Side-chain swaps in a nanobody designed against a ParE toxin

The starting design was a 125-residue nanobody, modelled against a helix-and-loop surface of toxin ParE1/3/4 from Hyphomicrobiales. All structures and outcomes described here came from computation, and none was measured in an experiment.

Target sequence: MRHIRWSTAAEADFDEIITFIAAANHVAAEKIEQLIEDRVDRLRDFPNLGRIGKPENTRELLIIGTPYFAVYILDSDPLVLRILHGAQRWPPTDPE

Starting nanobody: QVQLVESGGGSVQAGGSLRLSCAASGTIDNIALLGWFRQAPGKEREGVAALETPSGGTYYADSVKGRFTVSLDNAKNTVYLQMNSLKPEDTALYYCAADVAPRDAPSYGGTWDYWGQGTQVTVSA

Predicted starting complex, target first:
């Protein structure tokens, strides 16, 4: 059985997204939180669910029902690197 | 609530083909992912193929790529698994599964929302 791993950056991305939404709408924040968690959990059964990403060995998983996507790699288990808004650039051209 | 009913299983010689069907009924408007799983005796259940709705994206386990094709008939709300070039190691109980968004119930441990009863596929050497 595969385990889903989250990088520190991905956890920070997730917390920031949820905190931002919750400031305006707590119910919406809970919904988005669950959508992200549920979608990422599908990688346990179908680790190639994300499209192949531009950086080598990365994949991008659309979070259906939100404007976000997860960037992850397949090591022995999926490792989520980032949770990004679809309007953000990826891969970054500036490390900030 | 979603109900899933598999059909099309059977026995075939190695190299043969079978087409499995999974008819979905009930409150199906929120289905986001339809998948096929299989479980051979003494083994863990494994994902075989999946189809995203509404994008139509398809995904396959490495062991079946190029041999199996998943497709959807929206008019019949039926997902199919075309299995070609079958091998004895494909012998298993095949399950249809569906995931909805938003979920009908809380997820725990990554289980899918709805499952069919399974249909047996047996491939003889």
């Amino acid at each position: 059985m595969r385990h889903i791993r989250w990088s520190t950056a991905a956890e920070a991305d997730f917390d920031e997204i949820i905190t931002f939404i919750a400031a305006a709408n707590h119910v919406a924040a809970e919904k988005i939180e669950q959508l992200i968690e549920d979608r990422v959990d599908r990688l346990r059964d179908f680790p190639n669910l994300g499209r192949i990403g531009k950086p080598e060995n990365t994949r991008e998983l659309l979070i259906i029902g939100t404007p976000y996507f997860a960037v992850y790699i397949l090591d022995s288990d999926p490792l989520v690197l980032r949770i990004l808004h679809g309007a953000q650039r990826w891969p970054p051209t500036d490390p900030e | 609530q979603v109900q899933l009913v598999e059909s099309g299983g059977g026995s075939v010689q190695a190299g043969g083909s079978l087409r499995l069907s999974c008819a979905a009924s009930g409150t199906i408007d929120n289905i986001a992912l339809l998948g096929w799983f299989r479980q051979a005796p003494g083994k863990e259940r494994e994902g075989v193929a999946a189809l995203e709705t509404p994008s139509g994206g398809t995904y396959y386990a490495d062991s079946v790529k190029g041999r199996f094709t998943v497709s959807l008939d929206n008019a019949k709300n039926t997902v199919y698994l075309q299995m070609n070039s079958l091998k004895p190691e494909d012998t298993a109980l095949y399950y249809c599964a569906a995931d909805v968004a938003p979920r009908d119930a809380p997820s725990y441990g990554g289980t899918w929302d709805y499952w069919g009863q399974g249909t047996q596929v047996t491939v003889s050497a």

Residues are numbered sequentially along each chain, not by an antibody scheme. The nanobody's CDR3 lay along a charged target helix, where its Asp99 formed a salt bridge with the target's Arg42 and its Arg103 one with Asp38. The backbone of the nanobody's Gly110 also hydrogen-bonded to Arg42, and its Trp112 rested on Arg42 and Phe46 while hydrogen-bonding to Asp45. From CDR2, Glu52 paired with the target's Arg39. The nanobody's Phe37 and Ala50 met the target's Phe46, its Leu33 and Tyr59 met Leu49, and its Tyr60 backbone bonded to Asn48.

Each step made one or more swaps in the reference, meaning the best design so far, and was compared with it.

Step 1, A32N in CDR1, gave a better predicted binder. The nanobody's Ala32 had made no lasting contact, and the asparagine only grazed the target's Ile64, which hardly explains the gain. In the new model the neighbouring Leu33 leaned on the target's Arg42, so a small shift in how the loop sat may have contributed. This design became the reference.

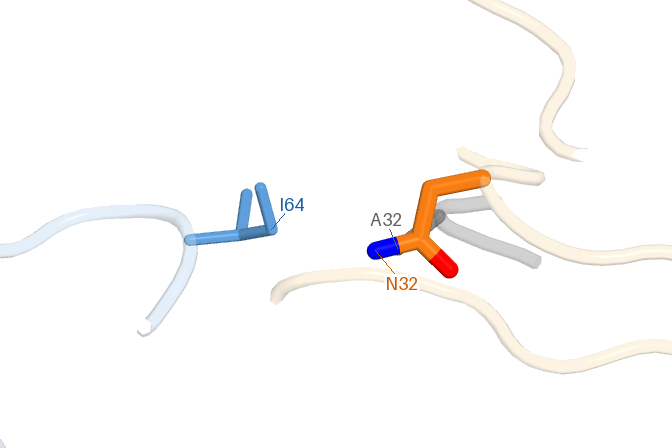
A32N beside the target's Ile64, with the old side chain in gray, the new one in orange and target residues in blue. Dashes in these pictures mark polar contacts in a single prediction; the discussion ignores those that don't recur across predictions.

Step 2, L33I in CDR1, was a predicted loss. Leucine had lain against the target's Arg42, whereas the isoleucine variant could not be placed on the target with confidence. The two side chains are the same size, but isoleucine branches closer to the backbone, so shape probably mattered here. Leu33 stayed.

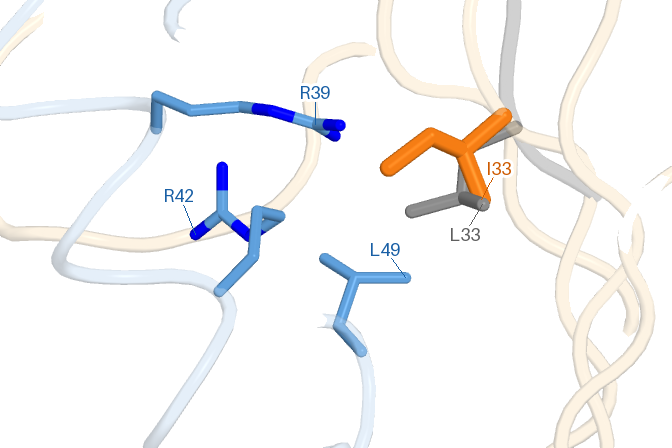
L33I with the target's Arg39, Arg42 and Leu49.

In step 3, S107F in CDR3 left predicted binding about the same. Serine had hydrogen-bonded to the target's Asp38, and phenylalanine instead rested against Asp38 and Asp41. An aromatic ring has little to offer two carboxylates, and the added contact may just have offset the missing bond. The swap was not kept.

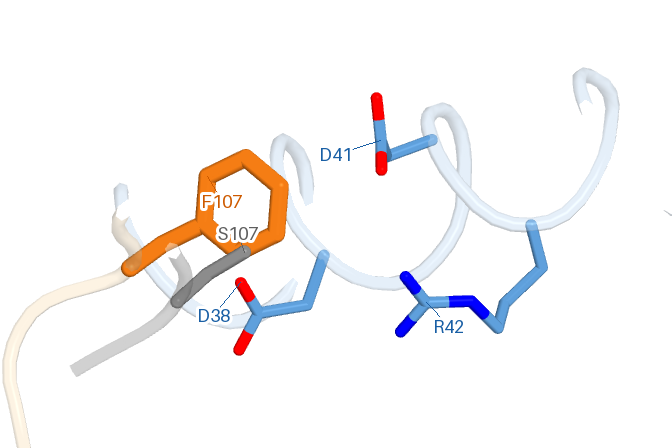
S107F with the target's Asp38, Asp41 and Arg42.

Step 4 combined A50L + G110R and produced a poorer predicted binder, with no reliable position on the target. The nanobody's Ala50, in CDR2, had touched the target's Phe46, and its Gly110, in CDR3, had bonded to Arg42 through the backbone. Both swaps added bulk at close contacts, and the second put a positive charge near a target arginine. Either could have been responsible, and both were dropped.

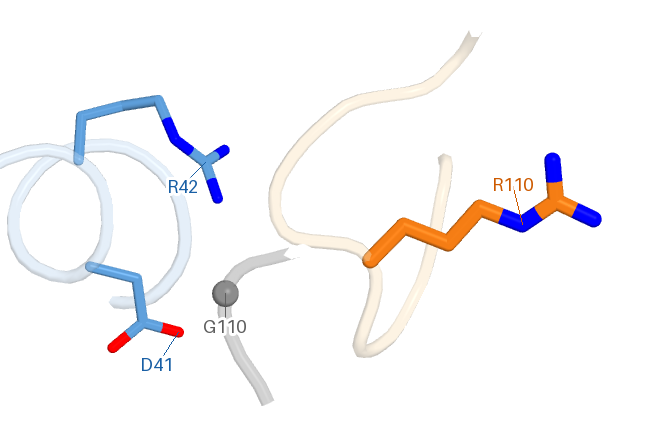
G110R with the target's Asp41 and Arg42, the variant laid onto the earlier design's pose.

Step 5, D99W + W112K in CDR3, brought a large predicted loss and an uncertain model of the complex. Asp99 had supplied a negative partner for the target's Arg42, while Trp112 had covered Arg42 and Phe46 and bonded to Asp45. The swaps removed both the acid and that broad ring, and set a lysine where Arg42 might repel it. Their separate effects were unknown, and the reference stood.

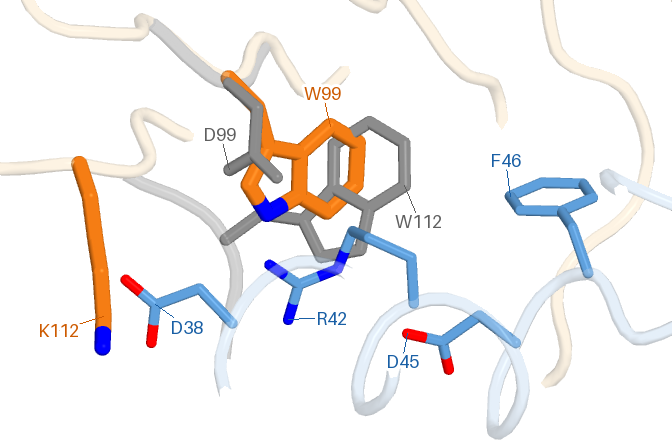
W112K and D99W with the target's Asp38, Arg42, Asp45 and Phe46, the variant laid onto the earlier design's pose.

With A50S + S107E, step 6 was a predicted loss. The nanobody's Ser50 still met the target's Phe46, as alanine had, but Glu107 kept no regular contact in place of the serine's bond to Asp38. A hydroxyl may have suited the nonpolar ring less well than a methyl group, or the glutamate may have been repelled by the acidic stretch of helix. Neither swap was retained.

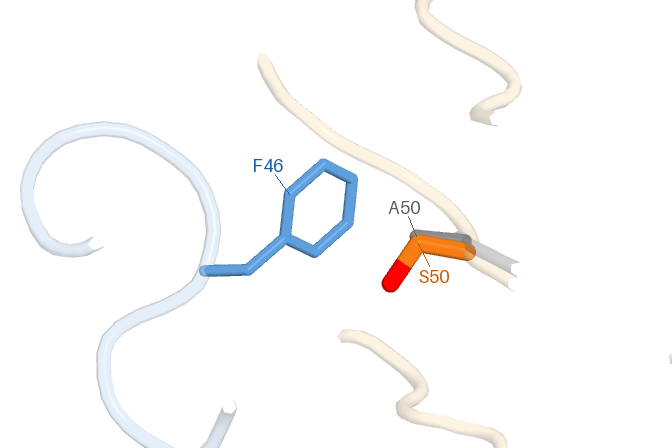
A50S beside the target's Phe46.

Step 7, Y59K + R103E, made a much poorer predicted binder whose placement was unclear. Tyr59 in CDR2 had lain across the target's Asn48 and Leu49, a job for which a flat ring seems better suited than a flexible, charged lysine. Arg103 in CDR3 had paired with Asp38, although it also sat near the target's like-charged Arg42. A glutamate there would face an acid instead of pairing with it. The loss could not be divided between the swaps, and both were discarded.

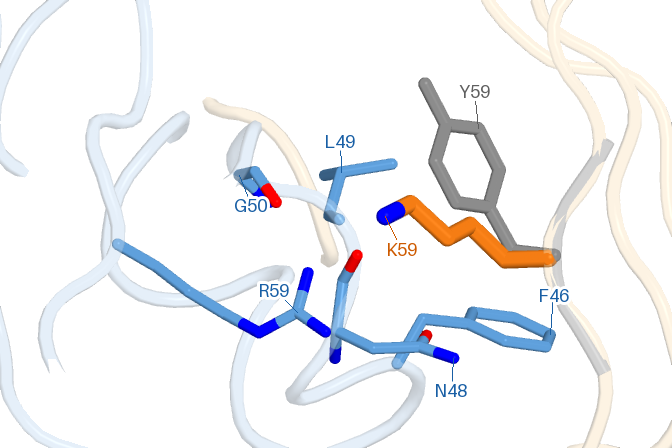
Y59K with the target's Phe46, Asn48, Leu49, Gly50 and Arg59, the variant laid onto the earlier design's pose.

Step 8 tested A50L alone, and the result was a predicted loss. Where alanine had fitted against the target's Phe46, leucine left the complex without a dependable arrangement. Leucine is normally a good neighbour for an aromatic ring, so the likely trouble was lack of room. This swap was thus enough for a loss without the G110R of step 4, and Ala50 remained.

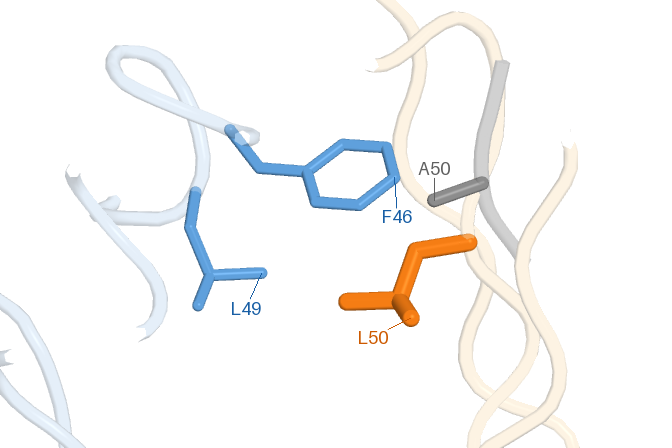
A50L with the target's Phe46 and Leu49.

Step 9 paired E52N + G109Y and yielded a poorer predicted binder that could not be positioned reliably. Glu52 in CDR2 had formed a salt bridge with the target's Arg39, which neutral asparagine cannot reproduce. Gly109 in CDR3 had no stable target contact, but glycine permits backbone turns that other residues resist. Either change might have unsettled the interface, and neither was carried forward.

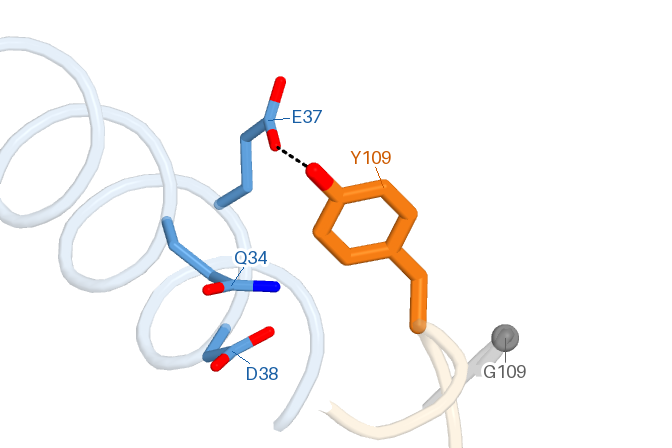
G109Y with the target's Gln34, Glu37 and Asp38.

For step 10, T53P + S107T, predicted binding was essentially unchanged. Position 53 in CDR2 stayed clear of the target as either threonine or proline. The nanobody's Thr107 did not keep the serine's bond to the target's Asp38, and its Tyr59 no longer rested on Asn48. Those contacts therefore appeared to be dispensable. The reference stayed as it was.

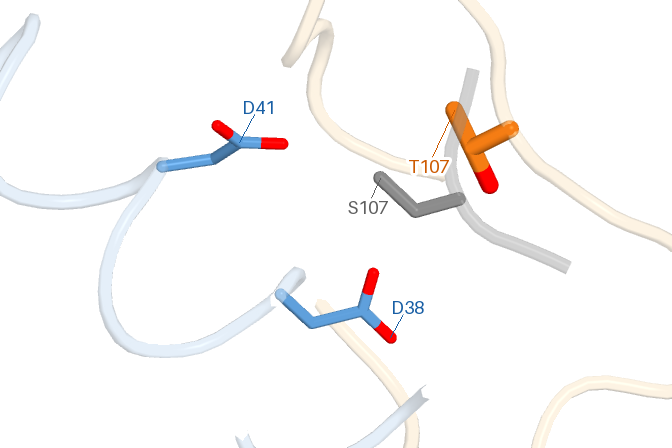
S107T with the target's Asp38 and Asp41.

Step 11, A50Y, was a large predicted loss. Tyrosine might in principle have stacked on the target's Phe46, but the alanine's contact gave way to a complex that could not be modelled with confidence. From alanine to leucine to tyrosine, predicted binding fell as the side chain grew, which suggested a tight space. The swap was dropped.

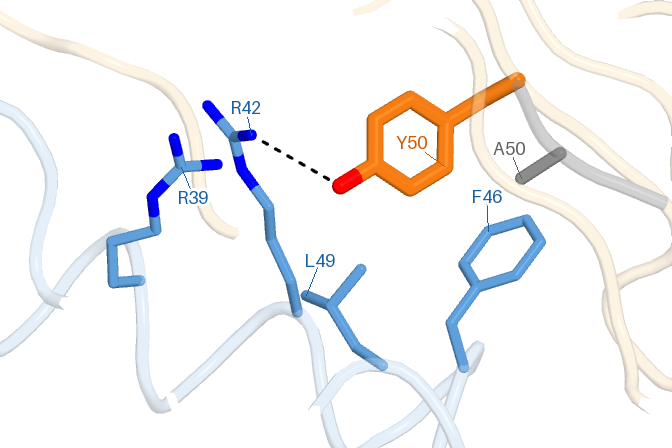
A50Y with the target's Arg39, Arg42, Phe46 and Leu49.

In step 12, S107N amounted to neither a predicted gain nor a loss. The asparagine brushed the target's Gln34, Asp38 and Arg42, in place of the serine's hydrogen bond to Asp38. Along with the phenylalanine and threonine variants, this suggested that the nanobody's position 107 accepted uncharged side chains without contributing much. Ser107 was left in place.

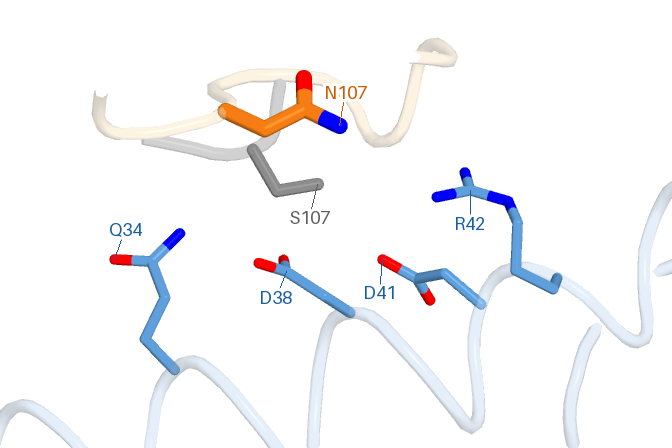
S107N with the target's Gln34, Asp38, Asp41 and Arg42.

L33V, in step 13, gave a much poorer predicted binder. Leucine had reached the target's Arg42, while the valine variant had no well-defined placement. Valine branches next to the backbone like isoleucine and is a carbon smaller, so its larger loss suggested that both reach and shape counted. The reference kept its leucine.

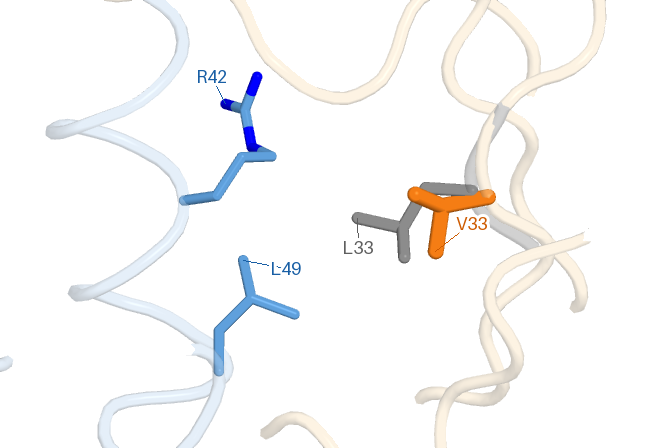
L33V with the target's Arg42 and Leu49, the variant laid onto the earlier design's pose.

Step 14, E52Y, came out as a predicted loss. The glutamate had paired with the target's Arg39, and with tyrosine the nanobody's position became uncertain. An aromatic ring can lie against arginine, but it offers no opposite charge. Both this variant and the asparagine variant of step 9 lacked the acid, which pointed to the salt bridge as valuable. Glu52 stayed.

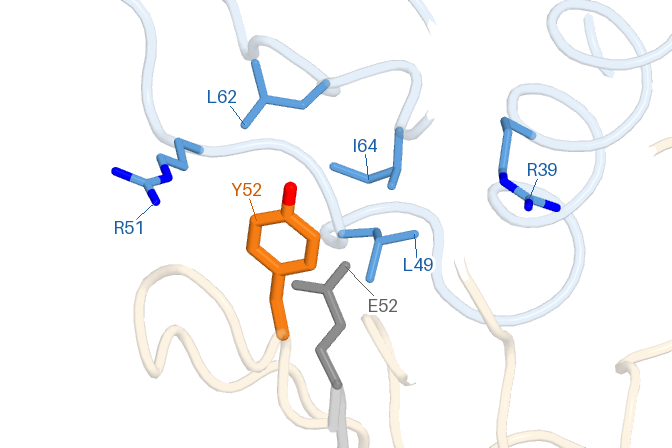
E52Y with the target's Arg39, Leu49, Arg51, Leu62 and Ile64.

Step 15 joined L33I + G109I, for a large predicted loss and no trustworthy model of the complex. The nanobody's Leu33 had touched the target's Arg42, while its Gly109 had held no regular contact. Because L33I alone had cost less, G109I seemed to add to the damage, perhaps by straining or crowding CDR3. That would also fit the tyrosine tried there in step 9. Both swaps were discarded.

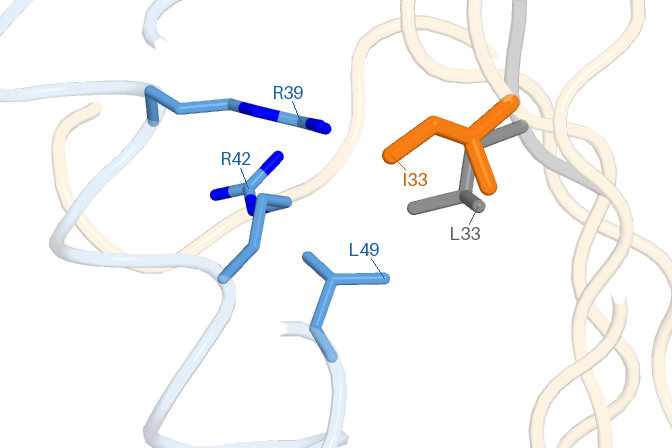
L33I with the target's Arg39, Arg42 and Leu49.

Step 16, Y59L + P106G, resulted in a much poorer predicted binder, again without a clear placement. Tyr59 had covered the target's Asn48 and Leu49, and Pro106 in CDR3 had only skimmed Gln34. Leucine offers less flat surface than tyrosine, and exchanging proline for glycine tends to loosen a loop. Both designs lacking Tyr59 had now done badly, but each carried a second swap, so the tyrosine's role was not isolated. The reference was unchanged.

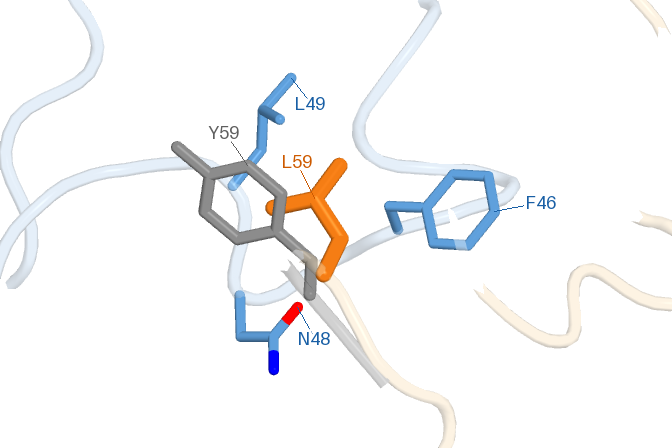
Y59L with the target's Phe46, Asn48 and Leu49, the variant laid onto the earlier design's pose.

Step 17, V100L + A101I in CDR3, delivered a large predicted gain. Neither Val100 nor Ala101 had kept contact with the target. Leu100 still did not, but Ile101 settled against the target's Ile64. Bringing two hydrophobic side chains together shields them from water, which made this a plausible source of the gain. Leu100 might also have helped shape the loop, and the swaps were not tested separately. Both entered the new reference.

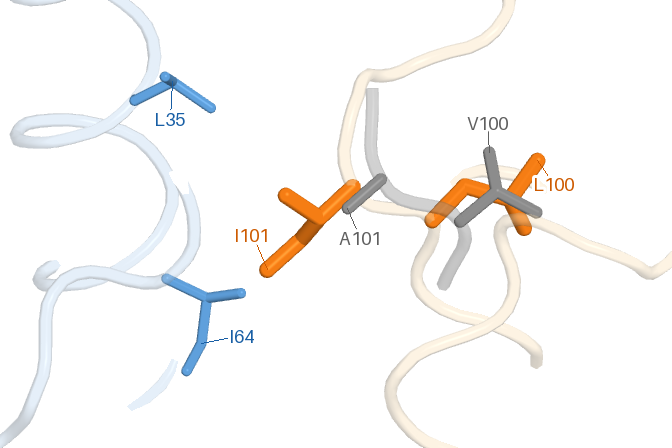
A101I and V100L with the target's Leu35 and Ile64.

In step 18, R103D in CDR3 was a large predicted loss. Arginine had lain against the target's Asp38 and formed a salt bridge with it. The aspartate instead touched the target's Lys31, and the nanobody's Pro102 came to rest on Leu35 and Asp38. These new contacts, and the removal of a positive charge near Arg42, apparently did not make up for the lost pairing. The result agreed with the glutamate variant of step 7, and Arg103 was retained.

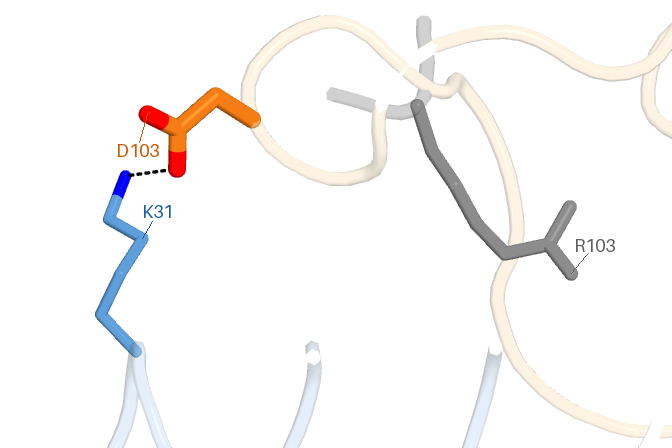
R103D beside the target's Lys31, the old binder laid onto the new pose.

The best design overall was that of step 17, carrying A32N + V100L + A101I. It was a much better predicted binder than the start, although its modelled interface was only moderately certain. It kept the original salt bridges, added Ile101 against the target's Ile64, and placed Leu33 against both Arg42 and Leu49. Its framework Glu44 also touched the target's Met1 and hydrogen-bonded to that residue's backbone.

Final nanobody: QVQLVESGGGSVQAGGSLRLSCAASGTIDNINLLGWFRQAPGKEREGVAALETPSGGTYYADSVKGRFTVSLDNAKNTVYLQMNSLKPEDTALYYCAADLIPRDAPSYGGTWDYWGQGTQVTVSA

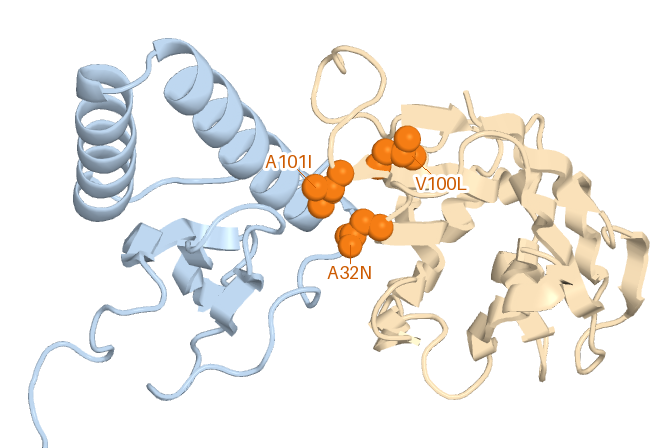
The whole final complex, with the target in pale blue, the nanobody in pale orange and the side chains that differ from the start as orange spheres.

Against this target, the predictions favored matched charges along the helix: the nanobody's Arg103 for Asp38, Glu52 for Arg39 and Asp99 for Arg42. Beside these, they favored close nonpolar contact, with leucine at nanobody position 33 and a small alanine at position 50, the latter joining Phe37 and Trp112 around the target's Phe46. They also favored Tyr59 over the target's Leu49, and the hydrophobic pair Leu100 and Ile101, whose isoleucine reached Ile64. The evidence for Asp99, Trp112, Tyr59 and that pair came only from combined swaps. Asn32 helped for less clear reasons, and position 107 tolerated several uncharged residues without benefit.

The predictions argued against bulk at nanobody position 50, isoleucine or valine at 33, loss of the acid at 52 and an acid at 103. More tentatively, they argued against replacing the glycines at 109 and 110. They favored leaving the existing charge pairs and snug contacts intact, and adding hydrophobic surface where a loop could reach an uncovered nonpolar residue of the target.